The target is a Leptotrichia protein containing a lysozyme inhibitor LprI N-terminal domain. Its site consists of helical surfaces and adjoining loops, and the binder is a nanobody.

Target sequence: MKKMILLLGVILSCVTFAGYEQDVLKKMTPIERKLRAEADSEPLGIAVDILDKLDKSWKAEMNKIYNLYSKKVSESERKKLALEQKNVEKKVVNLDNERIESKGFGNGAIIEFLNDTTEIYKNRTLELAKRYDKLNKK

Starting nanobody: EVQLVESGGGLVQPGGSLTLSCAASGFTFSTAVMAWYRQAPGKKRELVAYITSSGLISYMKSVKGRFTISRDNAKNSVYLQMNSLRAEDTAVYYCAAVPAGSDDPYWGQGTLVTVSS

Folding the sequences together gives this model.
Amino acid sequence: MKKMILLLGVILSCVTFAGYEQDVLKKMTPIERKLRAEADSEPLGIAVDILDKLDKSWKAEMNKIYNLYSKKVSESERKKLALEQKNVEKKVVNLDNERIESKGFGNGAIIEFLNDTTEIYKNRTLELAKRYDKLNKK
Amino acid sequence: EVQLVESGGGLVQPGGSLTLSCAASGFTFSTAVMAWYRQAPGKKRELVAYITSSGLISYMKSVKGRFTISRDNAKNSVYLQMNSLRAEDTAVYYCAAVPAGSDDPYWGQGTLVTVSS
């Protein structure tokens, strides 16, 4: 009884303090789970297209939070943020260059690339969302 | 069965442009990954660019910004627009395809591009 009340209280507190990070996770977690399950059940060439859709979705979420956070910070912090974003894009470009040179264009190689870039975009999205939420609590 | 027929190669001066075309038949083009490879004399065949059925594109580093790969699913064709050509781009260019159910590429016969003054 006390343990159930405490758990409900913690859940309600998290919901009342839920911010951008929780909203993007609530939206994206079921989408990602569905698309990965669909890709797992398809031939590799079809799986490429499904995983490209997921990759584009996380990239779009990253760009969205980047723009929102950019608008809320000072000019000095905005310049630092823009450099951080350029470095994320460079990481993706370096991965692409390395993989095209060493792995070719088979469906399996493209899937490996997409899994890596999706993780980069997802992690960056969540990092920026956390920073945005902290800024809004101040 | 599977046929990939390249065209558009030729002799061009440095700084010039060429468009390569590849007409495909014998497989479901719309779901295949399409690519261009090239091989210069005495060198390994290298992947120049690929385009997936969803439109994901990748280029080798040395051609990025100069070359553009595109596809037209209605014509079962893939293209390579080559701009700002350099002597180092001289090679036989091959069209390649990986159908959705395969990881083994099919190859065309190649078209020669010569960049020379």

Residues are numbered sequentially along each chain, without an antibody numbering scheme. The site offers hydrophobic side chains, including Phe105, Ile110 and Leu114, alongside the polar Asp49, Asp52, Asp96 and Asn107. All structures and outcomes here are computed predictions about the interface, not measurements. Each candidate is built on the baseline, the best design so far, and compared with it.

The first candidate combines G101Y and S102R in CDR3: a far better binder, by prediction. Gly101 has no steady partner, whereas Tyr101 lays its ring against the target's Pro43. Ser102 only grazes the target's Asn107, but Arg102 hydrogen-bonds to it through the backbone, as the binder's Pro99 now does too. Either swap could account for the gain, and both enter the baseline.

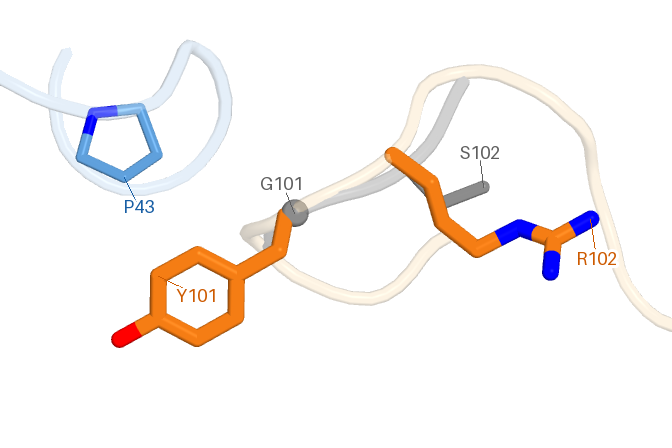
G101Y and S102R with target Pro43; old side chains are gray, new ones orange and target residues blue. Throughout, dashed lines are the polar contacts of just the one model drawn; the text goes by what most predictions agree on, which may be fewer bonds.

On this prediction, S54R with L56I would make binding much weaker. In CDR2, Ser54 fits against the target's Asp49 and hydrogen-bonds to its Asp52, while Leu56 meets the target's Leu114. The candidate cannot be placed reliably. Arginine may be too long despite its complementary charge, or isoleucine may branch in an awkward place.

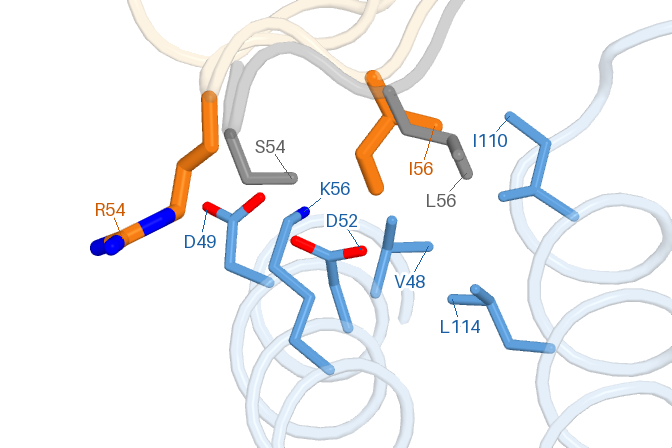
S54R and L56I with target Asp49, Asp52 and Leu114.

With L56H and D103F in place, the modeled binder falls far short of the baseline and has no dependable bound orientation. One swap offers the target's Leu114 a more polar partner. The other removes the carboxylate that hydrogen-bonds to the backbone of the target's Asn107. Both are plausible costs.

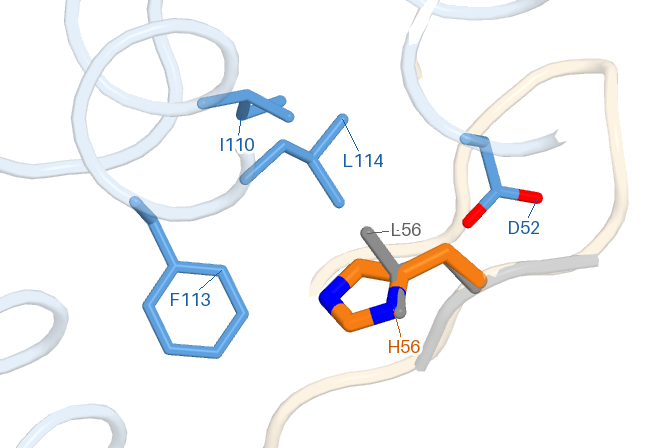
L56H with target Asp52, Ile110, Phe113 and Leu114.

The calculations indicate that S58G strongly disfavors complex formation. The binder's Ser58 hydrogen-bonds to the target's Asp96, which glycine scarcely reaches. The binder's Tyr50 gains contacts with the target's Arg99 and Ile100, but Asp103 in CDR3 loses its bond to the target backbone. The small hydroxyl appears hard to compensate for.

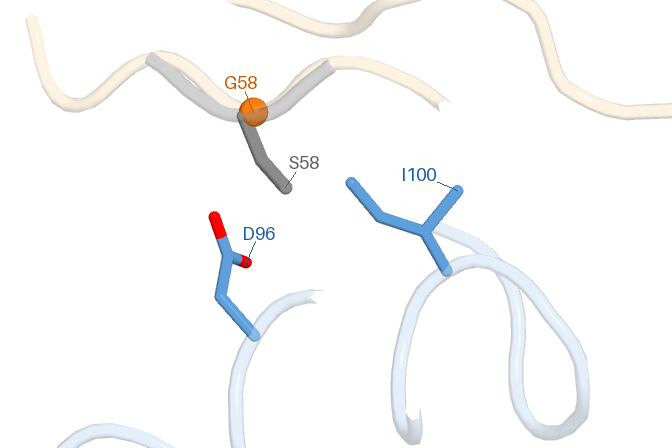
S58G with target Asp96 and Ile100.

Consider Y59M with R102N. Relative to the baseline, predicted affinity is raised. Met59, like the tyrosine before it, only brushes the target's Asn97 and Ile100, and Asn102 keeps the backbone hydrogen bond to the target's Asn107. These contacts do not explain the gain. Both swaps are carried forward.

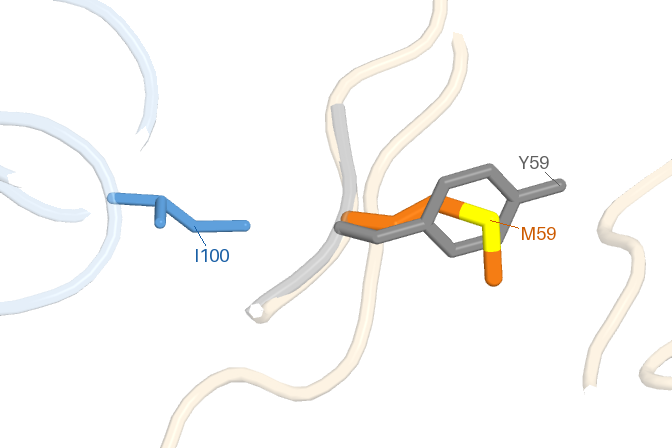
Y59M with target Ile100.

When V33F and A100S are modeled together, the complex is greatly destabilized. Val33 in CDR1 rests against the target's Phe105 and Ile110, and Ala100 in CDR3 lies close enough to the target's Gly45 for their backbones to hydrogen-bond. No trustworthy arrangement emerges for the candidate, perhaps because one or both positions lack room for a larger side chain.

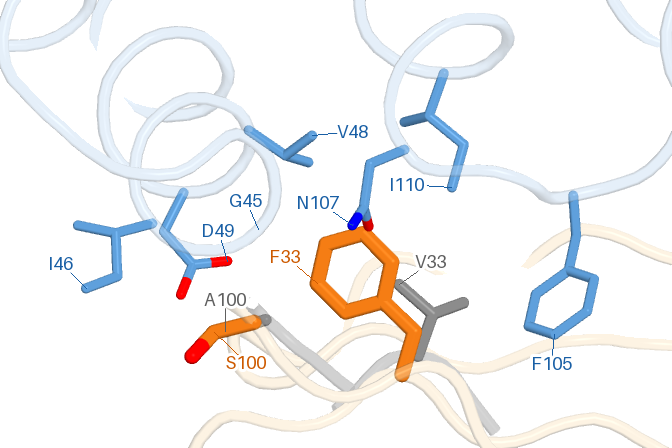
V33F and A100S with target Gly45, Ile46, Phe105 and Ile110.

Next comes D103T: a worse predicted binder. The binder's Asp103 accepts a hydrogen bond from the backbone of the target's Asn107, whereas threonine makes no lasting contact. The bond from the binder's Pro99 to the same residue also disappears, which suggests that the aspartate helps hold CDR3 in position.

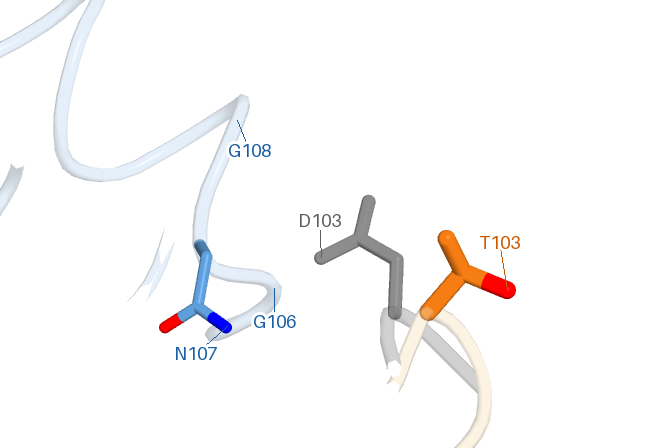
D103T with target Gly106, Asn107 and Gly108.

Y50L with D103L is expected to make binding much weaker. The first swap removes an aromatic ring from against the target's Phe105 and Ile110, and the second leaves a side chain unable to hydrogen-bond to the target backbone. The resulting complex is too uncertain to inspect, and the two effects cannot be separated.

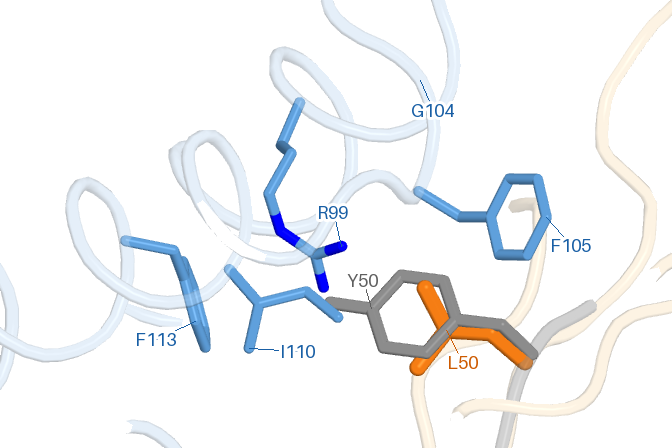
Y50L with target Arg99, Phe105, Ile110 and Phe113.

With P99D in place, the binder is predicted to outbind the baseline. Asp99 keeps proline's backbone hydrogen bond to the target's Asn107, and the differences lie elsewhere. The binder's Asp103 adds packing and a hydrogen bond with Asn107, and its Lys61 meets the target's Asn97, although its Ala100 leaves the target's Ile46. Removing proline's rigid ring may let the loop settle more favorably. P99D joins the baseline.

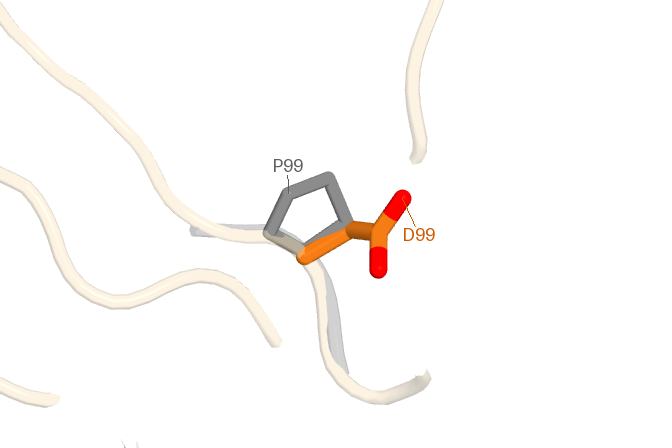
P99D, with no target residue near enough to be drawn.

The calculations indicate that V33F alone strongly disfavors the complex. Phe33 retains valine's target partners, Phe105 and Ile110, and adds Gly45, Val48 and Asn107. Yet the binder's Leu47, Thr52 and Lys61 each lose a contact. The ring probably wedges the surfaces apart, so a residue can touch more of the target while the whole interface fits less well.

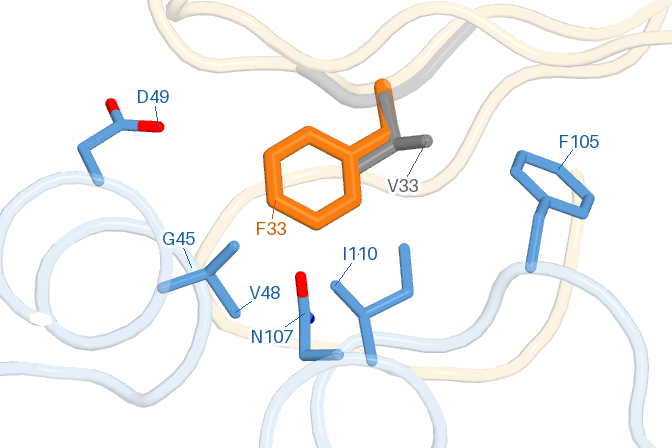
V33F with target Gly45, Val48, Phe105, Asn107 and Ile110.

Consider V98D, for which computed affinity is lowered. Like valine, Asp98 touches the target's Phe105, and it adds hydrogen bonds to the target's Asn107. However, the binder's Asp103 loses part of its hold on Asn107, and a salt bridge between the binder's Lys64 and the target's Asp96 breaks. The new bonds seem to displace existing ones, and a charge beside a hydrophobic ring may carry its own cost.

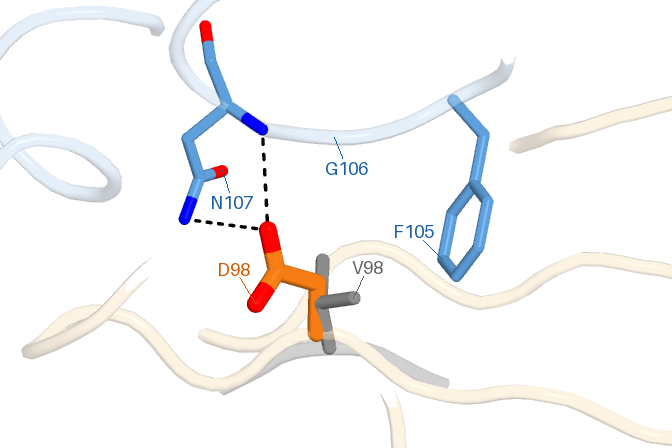
V98D with target Phe105, Gly106 and Asn107.

When Y101F is modeled, the stability of the complex is essentially unaffected. Either ring lies against the target's Pro43, so the hydroxyl appears dispensable. The binder's Lys61 parts from the target's Asn97 without evident penalty. The baseline keeps Tyr101.

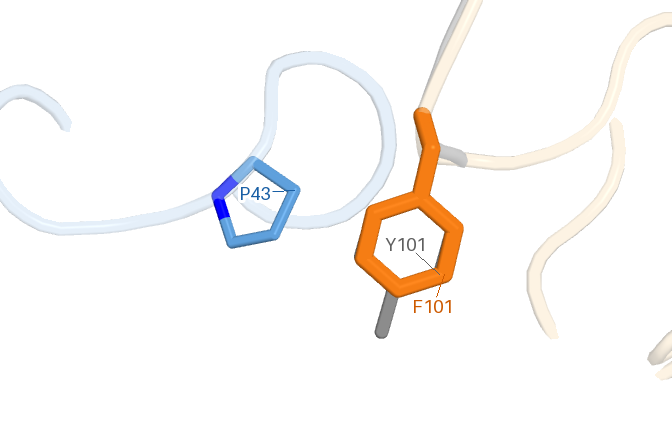
Y101F with target Pro43.

Next is S53D: little change in predicted binding. The binder's Ser53 hydrogen-bonds to the target's Asp49. Aspartate instead sets a like charge against it, and the neighboring Ser54 also loses a bond to Asp49. The contacts do not explain why this is tolerated, and Ser53 stays.

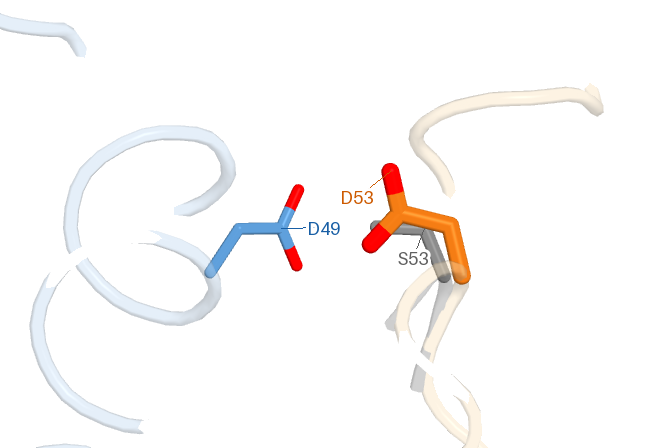
S53D with target Asp49.

On this prediction, A96M with N102H would make binding weaker. Met96 touches the target's Phe105 as alanine does, but the binder's Ala35 and Tyr37 lose that ring, and its Leu47 loses the target's Gly104. His102 gives up what is by now a marginal contact with the target's Asn107. Crowding by methionine is a reasonable inference, though the pair does not isolate it.

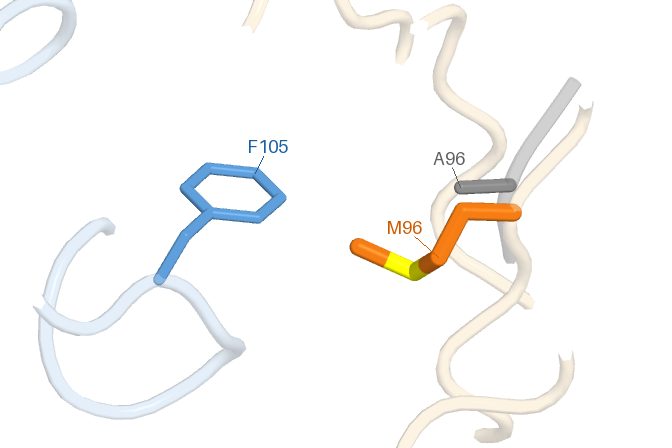
A96M with target Phe105.

With S58F and P105A in place, the modeled binder underperforms the baseline by a wide margin. Phe58 leans on the target's Asp96 and Ile100 but cannot supply serine's hydrogen bond. The binder's Ala105 still meets the target's Phe105, as proline does. Contacts also vanish at the binder's Leu47, Ser54 and Lys61, suggesting a broader shift in fit.

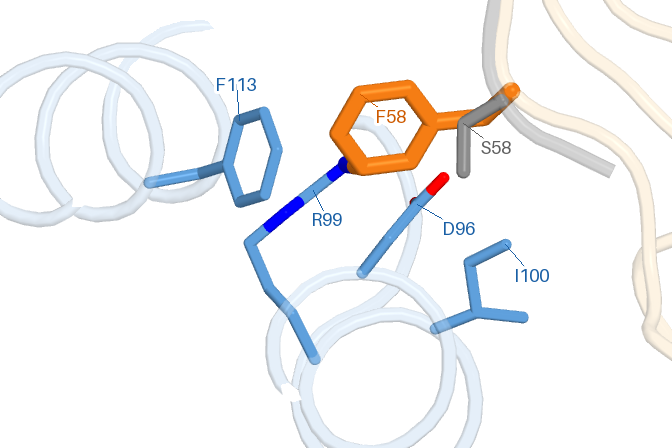
S58F with target Asp96, Arg99, Ile100 and Phe113.

The calculations indicate that A96I with P105L strongly disfavors association. Both original residues touch the target's Phe105; Ile96 still does, but Leu105 hardly reaches it. The binder's Tyr101 gains the target's Ile46, while its Asp103 loses contact with the target's Gly106 and bonds to the backbone of Asn107 and Gly108. The added bulk may push this part of CDR3 out of place.

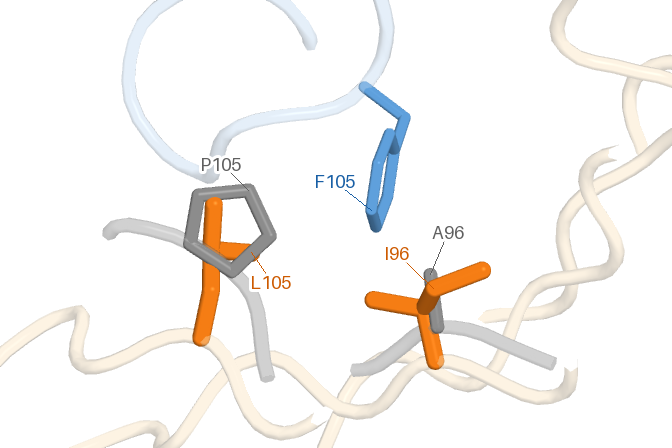
A96I and P105L with target Phe105.

Consider L56F with A96F. Predicted affinity is sharply lowered, and no credible binding geometry results. Large rings replace the leucine against the target's Leu114 and the alanine against its Phe105, and either may overfill the available space.

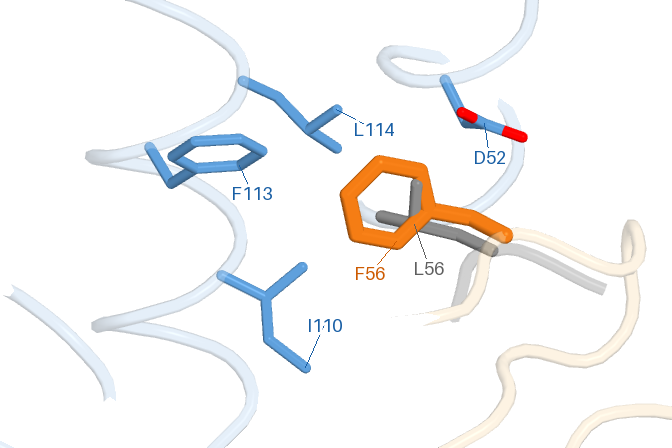
L56F with target Asp52, Ile110, Phe113 and Leu114.

When D103L and P105R are modeled, the complex is destabilized. The binder's Arg105 preserves proline's contact with the target's Phe105. Leu103, however, keeps none of aspartate's packing or hydrogen bonds along the target's Gly106 to Gly108, a loss consistent with the result for D103T.

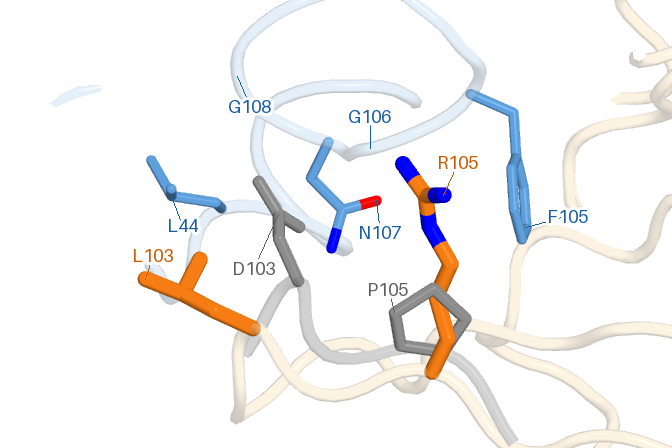
D103L and P105R with target Phe105, Gly106, Asn107 and Gly108.

The best design overall carries Y59M, P99D, G101Y and S102N relative to the start, and is predicted to bind far better.

Final sequence: EVQLVESGGGLVQPGGSLTLSCAASGFTFSTAVMAWYRQAPGKKRELVAYITSSGLISMMKSVKGRFTISRDNAKNSVYLQMNSLRAEDTAVYYCAAVDAYNDDPYWGQGTLVTVSS

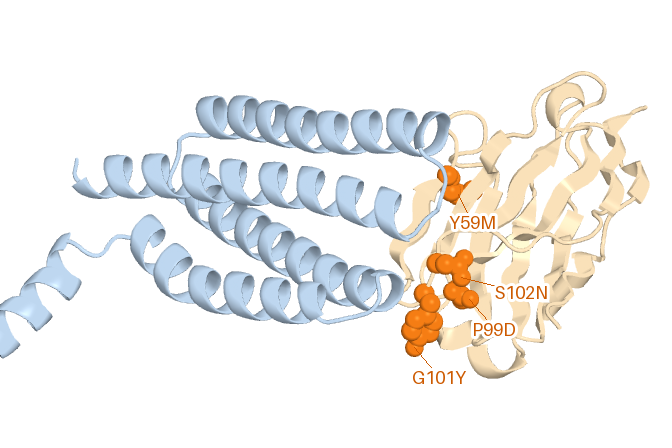
The final complex, with the target pale blue, the binder pale orange and side chains that differ from the start as orange spheres.

The predictions favor a close-fitting hydrophobic pocket around the target's Phe105, built from the binder's Val33, Ala35, Tyr37, Leu47, Tyr50, Ala96, Val98 and Pro105. Position 33 is best kept compact and position 98 uncharged. Alanine at 96 and leucine at 56, the latter facing the target's Leu114, also appear preferable, although that evidence comes only from paired swaps.

Around this pocket, the favored binder has Ser58 bonding to the target's Asp96, Asp103 gripping the target's Gly106 to Gly108, and probably a small polar residue at 54 facing the target's Asp49 and Asp52. In CDR3, aspartate is preferred to proline at 99, and either tyrosine or phenylalanine at 101 covers the target's Pro43. The swaps to avoid are those that crowd the pocket or strip the hydrogen-bonding side chains from binder positions 58 and 103, even when they bring new contacts of their own.